Substitutions in a minibinder against a thermonuclease family protein

The target is a thermonuclease family protein from Alphaproteobacteria.

Target sequence: MIYARLISIATCVFWLLPASASELVDGPVKARVLRVIDGDTFEAEALVWPGHRVRVAVRIRGIDAPELRSRCRAERRVALEAKVALERLIGGRQVVLSHVGGGKYYGRVLADAAIAAGPSIAEALITQGLVRHYGNGRRVPFCGNRDASGAS

Starting minibinder sequence: GELARLMAITKAQLEAMSVPQLRDLMERVSRADGAKDPKVFDPAKYGKFGQRLIEVYFPKLFEYRREHAQ

Predicted starting complex, target first:
């Protein structure tokens, strides 16, 4: 009984890390953009198999867009600008998704997205100042205390 | 009916299916739902079942592709 179990436990720990690779290992997935939902989310058809498509809502990894339904008028205005910017960037085009996983949000996938050999979509939107970088922390409000104090 | 029977498939049963079986299931669900193109699966139409299906399918598909690309 048997110290082979201790060796197996150590081996299992190492291979548990490669099990996270199923979340990281995705060949590039071509997807046809159907519509932009907001500044960090779009709907597409993933071309996963010849003659077969899966519709997905794609949350773009690494960014956080202002909310279109915010109670704050200033946030709603910037949210619309972010959505329009994303539409201009990817509307009616094909994108490449990578590192596709089940994201935090029900009914969506989380992915890196790019247009062919171009820059990442996340980077492009951040550079325009319309979305914020989002890693794994708390979401920062766009209108917090500034609205409460009156946008003077 | 057929859609209700297909949507009764459990997560454990989905996890036991192969990539081709999951693809066939997606097409059968879409066809039973009356989709215009049963070759396009829209998981949002099927709530939690649709979400479970793609959450099982994509990891298996990506593992399959990785295995054959390496």
């Amino acid at each position: 009984m048997i110290y082979a179990r201790l060796i197996s436990i150590a081996t299992c720990v190492f291979w548990l890390l490669p099990a996270s690779a199923s979340e990281l290992v995705d060949g590039p997935v071509k997807a046809r953009v159907l519509r932009v939902i907001d500044g960090d989310t779009f709907e597409a058809e993933a071309l996963v198999w010849p003659g077969h498509r899966v519709r997905v809502a794609v949350r773009i990894r690494g960014i956080d867009a202002p909310e279109l339904r915010s109670r704050c008028r200033a946030e709603r205005r910037v949210a619309l600008e972010a959505k329009v910017a994303l539409e201009r960037l990817i509307g009616g085009r094909q994108v490449v998704l990578s590192h596709v996983g089940g994201g935090k949000y029900y009914g969506r996938v989380l992915a890196d997205a790019a247009i062919a050999a171009g820059p990442s979509i996340a980077e492009a939107l951040i550079t325009q100042g319309l979305v914020r970088h989002y890693g794994n922390g708390r979401r920062v409000p766009f209108c917090g205390n500034r609205d409460a104090s009156g946008a003077s | 009916g057929e859609l209700a029977r297909l949507m009764a498939i459990t997560k454990a049963q989905l996890e036991a299916m192969s990539v081709p079986q999951l693809r066939d299931l997606m097409e059968r669900v879409s066809r039973a739902d009356g989709a215009k193109d049963p070759k396009v699966f829209d998981p949002a139409k099927y709530g939690k079942f649709g979400q479970r299906l793609i959450e099982v399918y994509f990891p298996k598909l990506f593992e399959y592709r990785r295995e054959h690309a390496q």

All structures and outcomes here are computed predictions, not measurements.

Modeling suggests that, with Phe41Pro + Arg66Val, the binder loses much of its affinity. In the starting design, loop residue Phe41 forms backbone hydrogen bonds with target Arg53 and Arg55, while binder Arg66 has no stable contact. Proline lacks an amide hydrogen and could disrupt this pairing, but the variant cannot be placed reliably on the target, so the cause is uncertain. The start remains the working design.

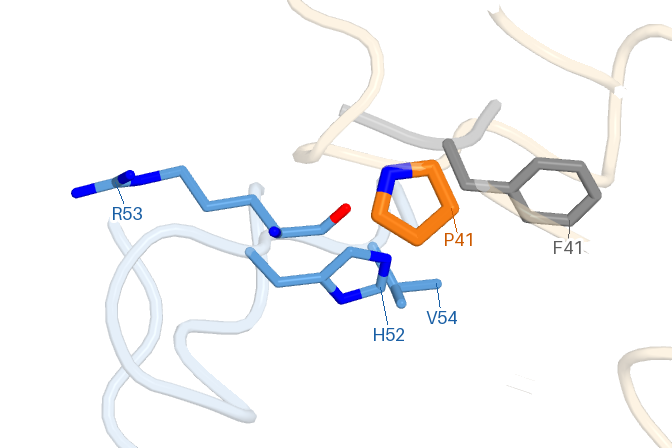
Phe41Pro, overlaid on the earlier pose, is shown with the old side chain in gray, the new in orange, and target His52, Arg53 and Val54 in blue. The close-ups each come from a single predicted structure, whose polar contacts are dashed; the discussion ignores those that don't recur across predictions.

Against the working design, the Lys39Ser + Gln51Val variant is predicted to bind more weakly. Binder Ser39 keeps the backbone pairing with target Arg53. Binder Val51 still rests against target Tyr106, but cannot reproduce glutamine's hydrogen bond to the backbone of target Gly107. That loss may outweigh a new contact between binder Ile54 and target Val54, and the pair is dropped.

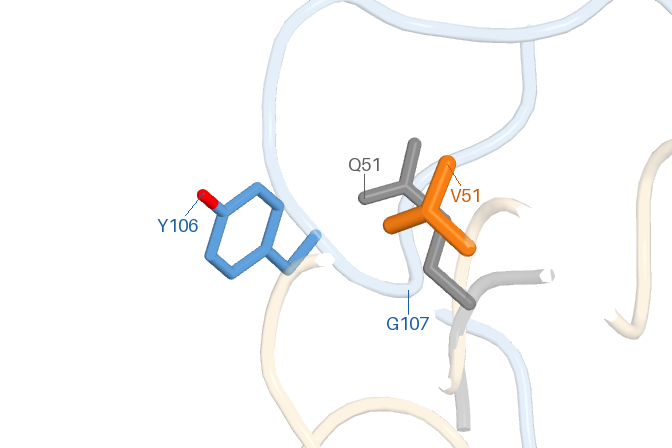
Gln51Val is shown with target Tyr106 and Gly107.

For Arg23Leu + Tyr57Phe, predicted binding is much higher. Leucine meets target Trp49 and His52 as arginine does, but offers these rings a compact, uncharged surface. Binder Phe57 settles against target Val48, which tyrosine only grazes. Binder Met26 shifts from target His52 to Val54, while binder Val19 and Lys39 gain contacts with target Trp49 and Gly51, respectively. Both substitutions plausibly suit this largely nonpolar patch, though their effects cannot be separated. This variant becomes the working design.

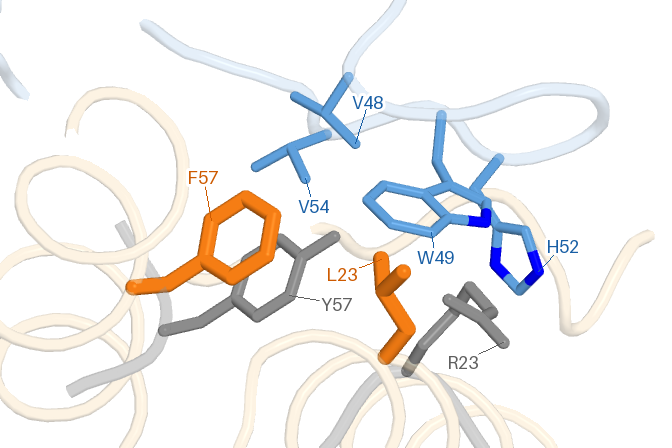
Arg23Leu + Tyr57Phe is shown with target Val48, Trp49, His52 and Val54.

Modeling indicates that Leu23Phe + Val40Met costs the binder a large share of its affinity. Binder Phe23 adds target Val48 to leucine's partners, and binder Met40 reaches target Arg55 as well as Arg53, while binder Glu55 leaves target Gly102. More contact need not mean a better fit: the rigid ring may be too bulky beside target Trp49. Neither substitution is kept.

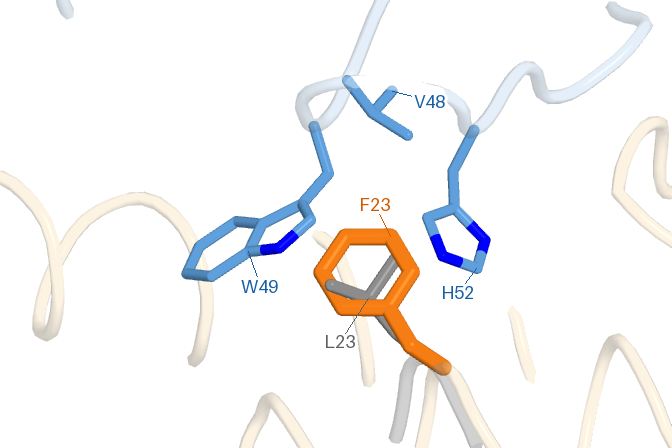
Leu23Phe is shown with target Val48, Trp49 and His52.

The Val40Thr + Pro59Glu variant and the working design are predicted to bind about equally. Threonine, similar in shape to valine, still lies against target Arg53, and binder position 59 has no lasting contact either way. Binder Asp42 loses its salt bridge to target Arg55, perhaps offset by new contacts of binder Phe62 and Arg65 with target Ser98 and Gly27, respectively. The working design is unchanged.

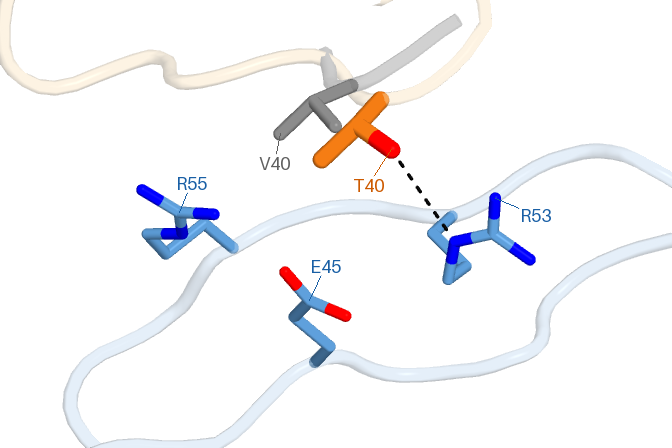
Val40Thr is shown with target Glu45, Arg53 and Arg55.

For Phe41Met + Phe62Tyr, computed binding is lower. Methionine preserves the backbone bonds to target Arg53 and Arg55. Binder Phe62 nestles against target Asp26, Gly27, Val29 and Val100, whereas tyrosine only skims target Gly27 and Pro28. The added hydroxyl may be hard to accommodate there, and a new contact between binder Phe58 and target Ala46 apparently does not compensate. The pair is set aside.

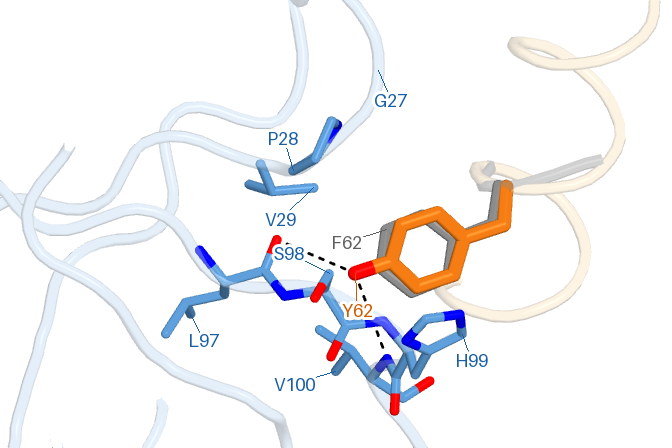
Phe62Tyr, with the old binder overlaid on the new pose, is shown near target Gly27, Pro28, Val29 and Val100.

Modeling suggests that, with Leu23Tyr + Lys39Ser, affinity falls sharply. Binder Tyr23 hydrogen-bonds to the backbone of target Val48 and retains target Trp49, but gives up target His52. Binder Leu61 also loses target Trp49, so the larger ring may disturb neighboring packing. Binder Ser39 keeps its backbone bond but no longer reaches target Gly51, which could add to the cost. Neither substitution is carried forward.

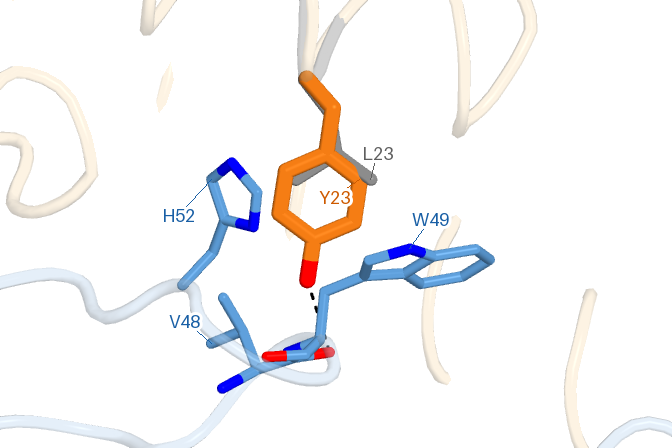
Leu23Tyr, with the old binder overlaid on the new pose, is shown near target Val48, Trp49 and His52.

Compared with the working design, Val40Ile + Val56Ile is expected to bind about the same. Binder Ile40 touches target Glu45 in addition to Arg53, binder position 56 still has no steady partner, and binder Met26 loses target Val54. These conservative substitutions appear tolerated but are not adopted.

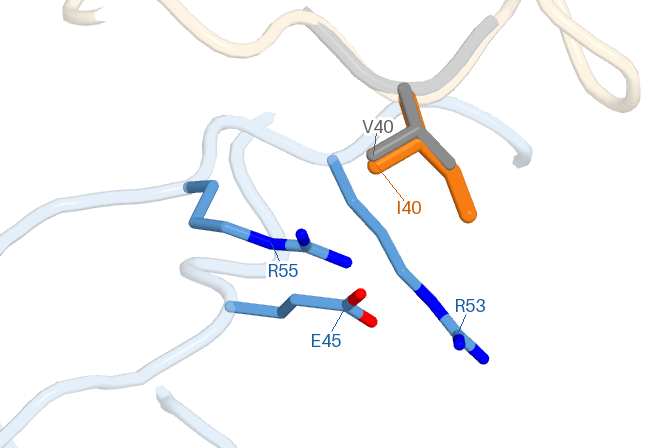
Val40Ile is shown with target Glu45, Arg53 and Arg55.

For Glu55Asp + Arg65Lys, predicted binding is steady. The shorter aspartate largely withdraws from target Gly102, and lysine forfeits arginine's hydrogen bonds to the backbone of target Pro28 and Val48. Binder Met26 again loses target Val54. These contacts seem to contribute little overall, and the working design stands.

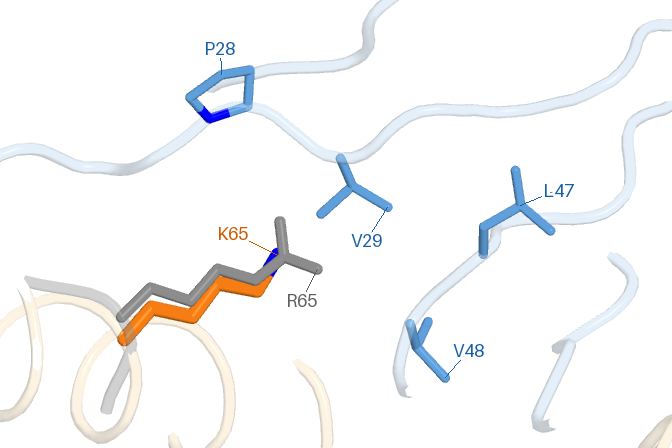
Arg65Lys is shown with target Pro28, Val29, Leu47 and Val48.

Modeling suggests that, with Asp42Glu + Arg65Gln, the binder gains affinity. Glutamate maintains aspartate's packing and salt bridge with target Arg55, while glutamine gives up arginine's hydrogen bonds and only brushes target Gly27 and Pro28. Binder Met26 and Phe58 lose target Val54 and Val56, respectively. The contacts do not explain the gain, although the longer acid might meet target Arg55 with less strain. This variant becomes the working design.

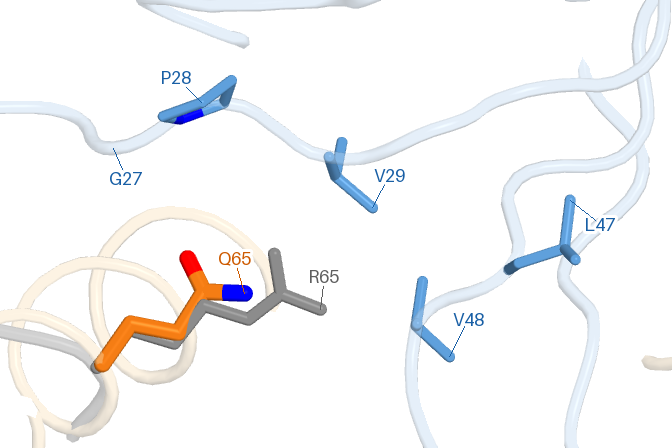
Arg65Gln is shown with target Gly27, Pro28, Val29, Leu47 and Val48.

Against this working design, the Glu42Asp + Ala44Ser variant is predicted to bind more weakly. The restored aspartate touches target Arg55 but here forms no salt bridge, and serine loses alanine's faint contact with target Tyr106 and Gly107. This fits a preference for glutamate at binder position 42, though serine may share responsibility. The pair is dropped.

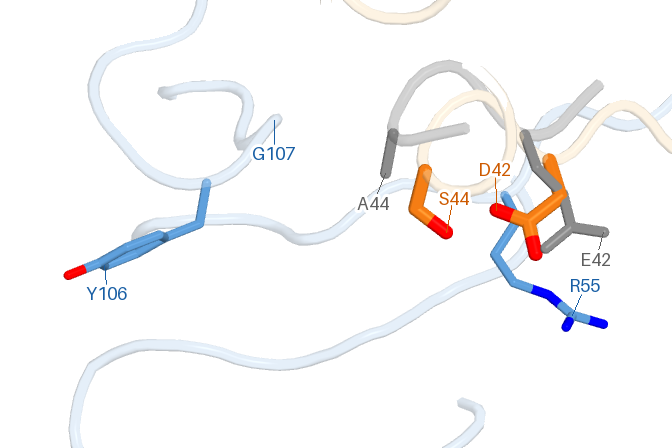
Glu42Asp + Ala44Ser is shown with target Arg55, Tyr106 and Gly107.

For Gln13Glu + His68Gln, computed binding is essentially unchanged. Neither helical position engages the target consistently before or after substitution, which probably explains their tolerance. Binder Pro43 picks up target Val56 without evident benefit, and the working design is retained.

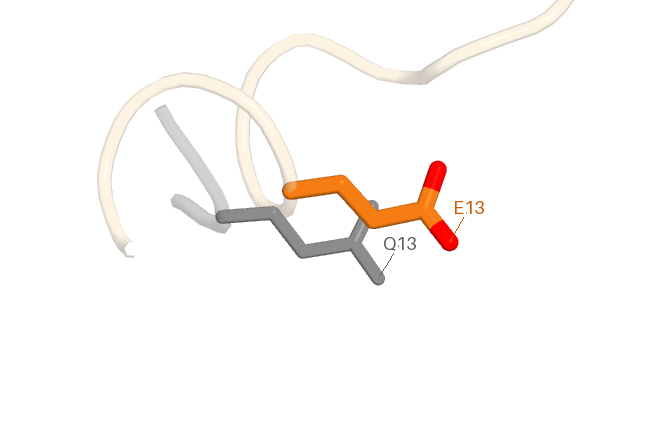
Gln13Glu is shown with no target residue near enough to draw.

Modeling points to a large loss of affinity with Leu23Trp + Phe58Lys. In the working design, Leu23 lies against target Trp49 and His52, and binder Phe58 covers target Val48 and Val100. The variant has no dependable bound structure, so its contacts are unknown. Crowding by tryptophan and a charge placed between valines are both plausible causes, and neither substitution is kept.

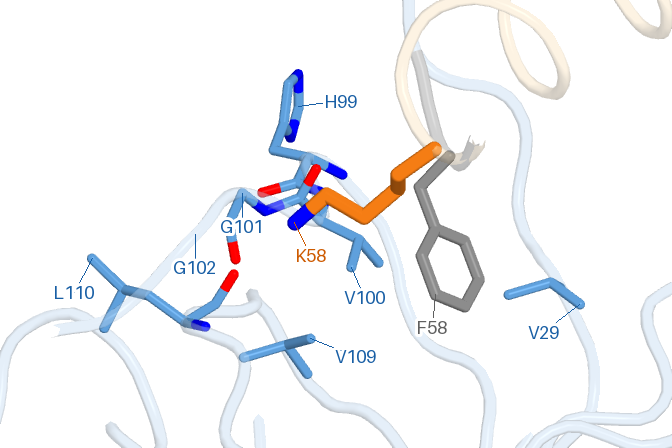
Phe58Lys, overlaid on the earlier pose, is shown near target Val29, His99, Val100 and Val109.

The Lys48Val + Arg66Phe variant is predicted to bind about as well as the working design. Valine takes over lysine's contact with target Tyr106, suggesting that no charge is needed there. Phenylalanine loosens arginine's contact with target Val25, while binder Met26 regains target Val54. The pair is not adopted.

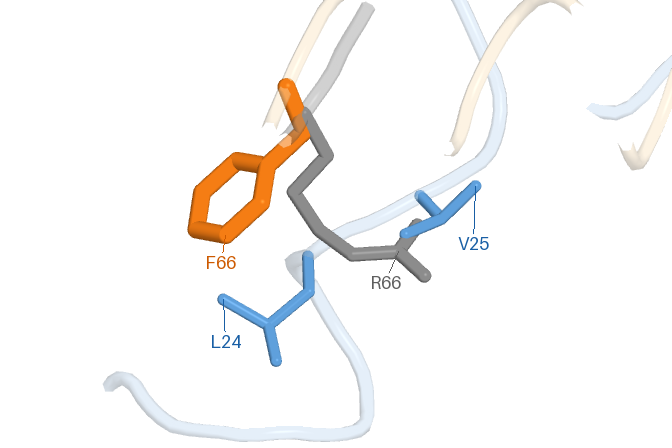
Arg66Phe is shown with target Leu24 and Val25.

For Ile54Trp + Phe62Arg, predicted binding is lower. Where isoleucine scarcely reaches the target, tryptophan contacts target Val54, Val56, Gly107 and Val109 and hydrogen-bonds to the backbone of target Gly103. Arginine, however, leaves phenylalanine's site for target Glu23, Leu24 and Val25. Binder Gln51 trades its bond to target Gly107 for one to target Lys104, and binder Lys39 and Lys48 lose target His52 and Tyr106, respectively. The new packing may not repay this rearrangement, and the variant is set aside.

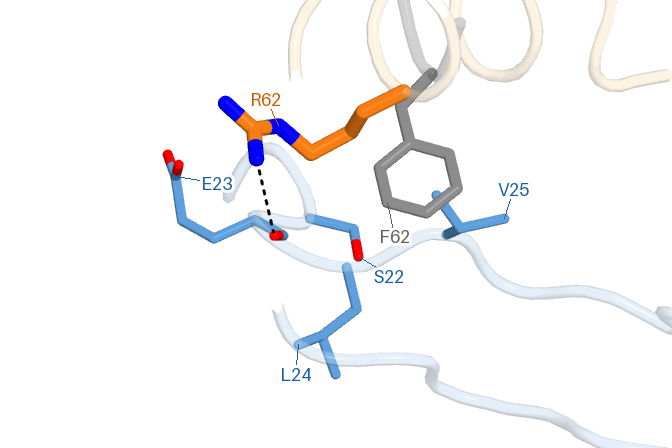
Phe62Arg, with the old binder overlaid on the new pose, is shown near target Ser22, Glu23, Leu24 and Val25.

Modeling suggests that, with Gln51Leu + Phe58Leu, affinity drops greatly. Binder Gln51 lies against target Tyr106 and bonds to the backbone of target Gly107 and Arg108, whereas leucine has only marginal contact with Gly107. Binder Leu58 keeps target Val100 but not Val48. Nearby contacts also shift, with binder Lys48 losing target Tyr106 and binder Phe62 losing target Gly27. A polar anchor and a hydrophobic contact seem to weaken together, and the working design stands.

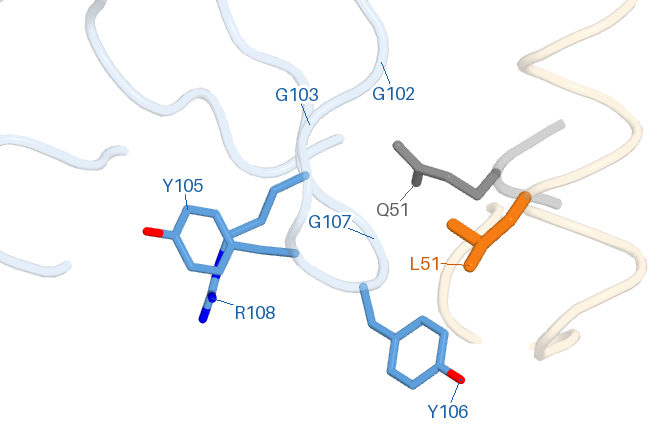
Gln51Leu is shown with target Tyr106, Gly107, Arg108 and neighboring residues.

The best design overall carries Arg23Leu + Asp42Glu + Tyr57Phe + Arg65Gln. It is predicted to bind far better than the start, with a confidently modeled interface.

Final sequence: GELARLMAITKAQLEAMSVPQLLDLMERVSRADGAKDPKVFEPAKYGKFGQRLIEVFFPKLFEYQREHAQ

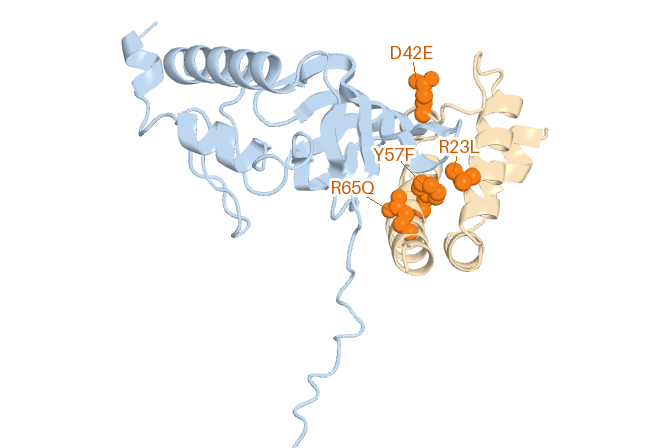
The final complex is shown with the target in pale blue, the binder in pale orange and the side chains that differ from the start as orange spheres.

The predictions favor a binder that covers target Val48, Trp49 and Val100 with well-fitted hydrophobic side chains, although paired substitutions make each individual preference an inference. On the binder, this means leucine at position 23 and phenylalanine at 57, 58 and 62, supported by Val19, Leu61 and Tyr64. The favored polar contacts are backbone pairing of binder Lys39 and Phe41 with the target strand bearing Arg53 and Arg55, binder Glu42 beside target Arg55, and binder Gln51 bonded to the backbone of target Gly107 and Arg108.

Binder positions 40, 48, 55, 65 and 66 tolerate some change. The predictions disfavor variants with an aromatic ring at 23, proline at 41, an aliphatic side chain at 51, leucine or lysine at 58, or tyrosine or arginine at 62. Serine at 39 appears only in variants predicted to be weaker, and extra contacts from added bulk do not by themselves raise predicted affinity.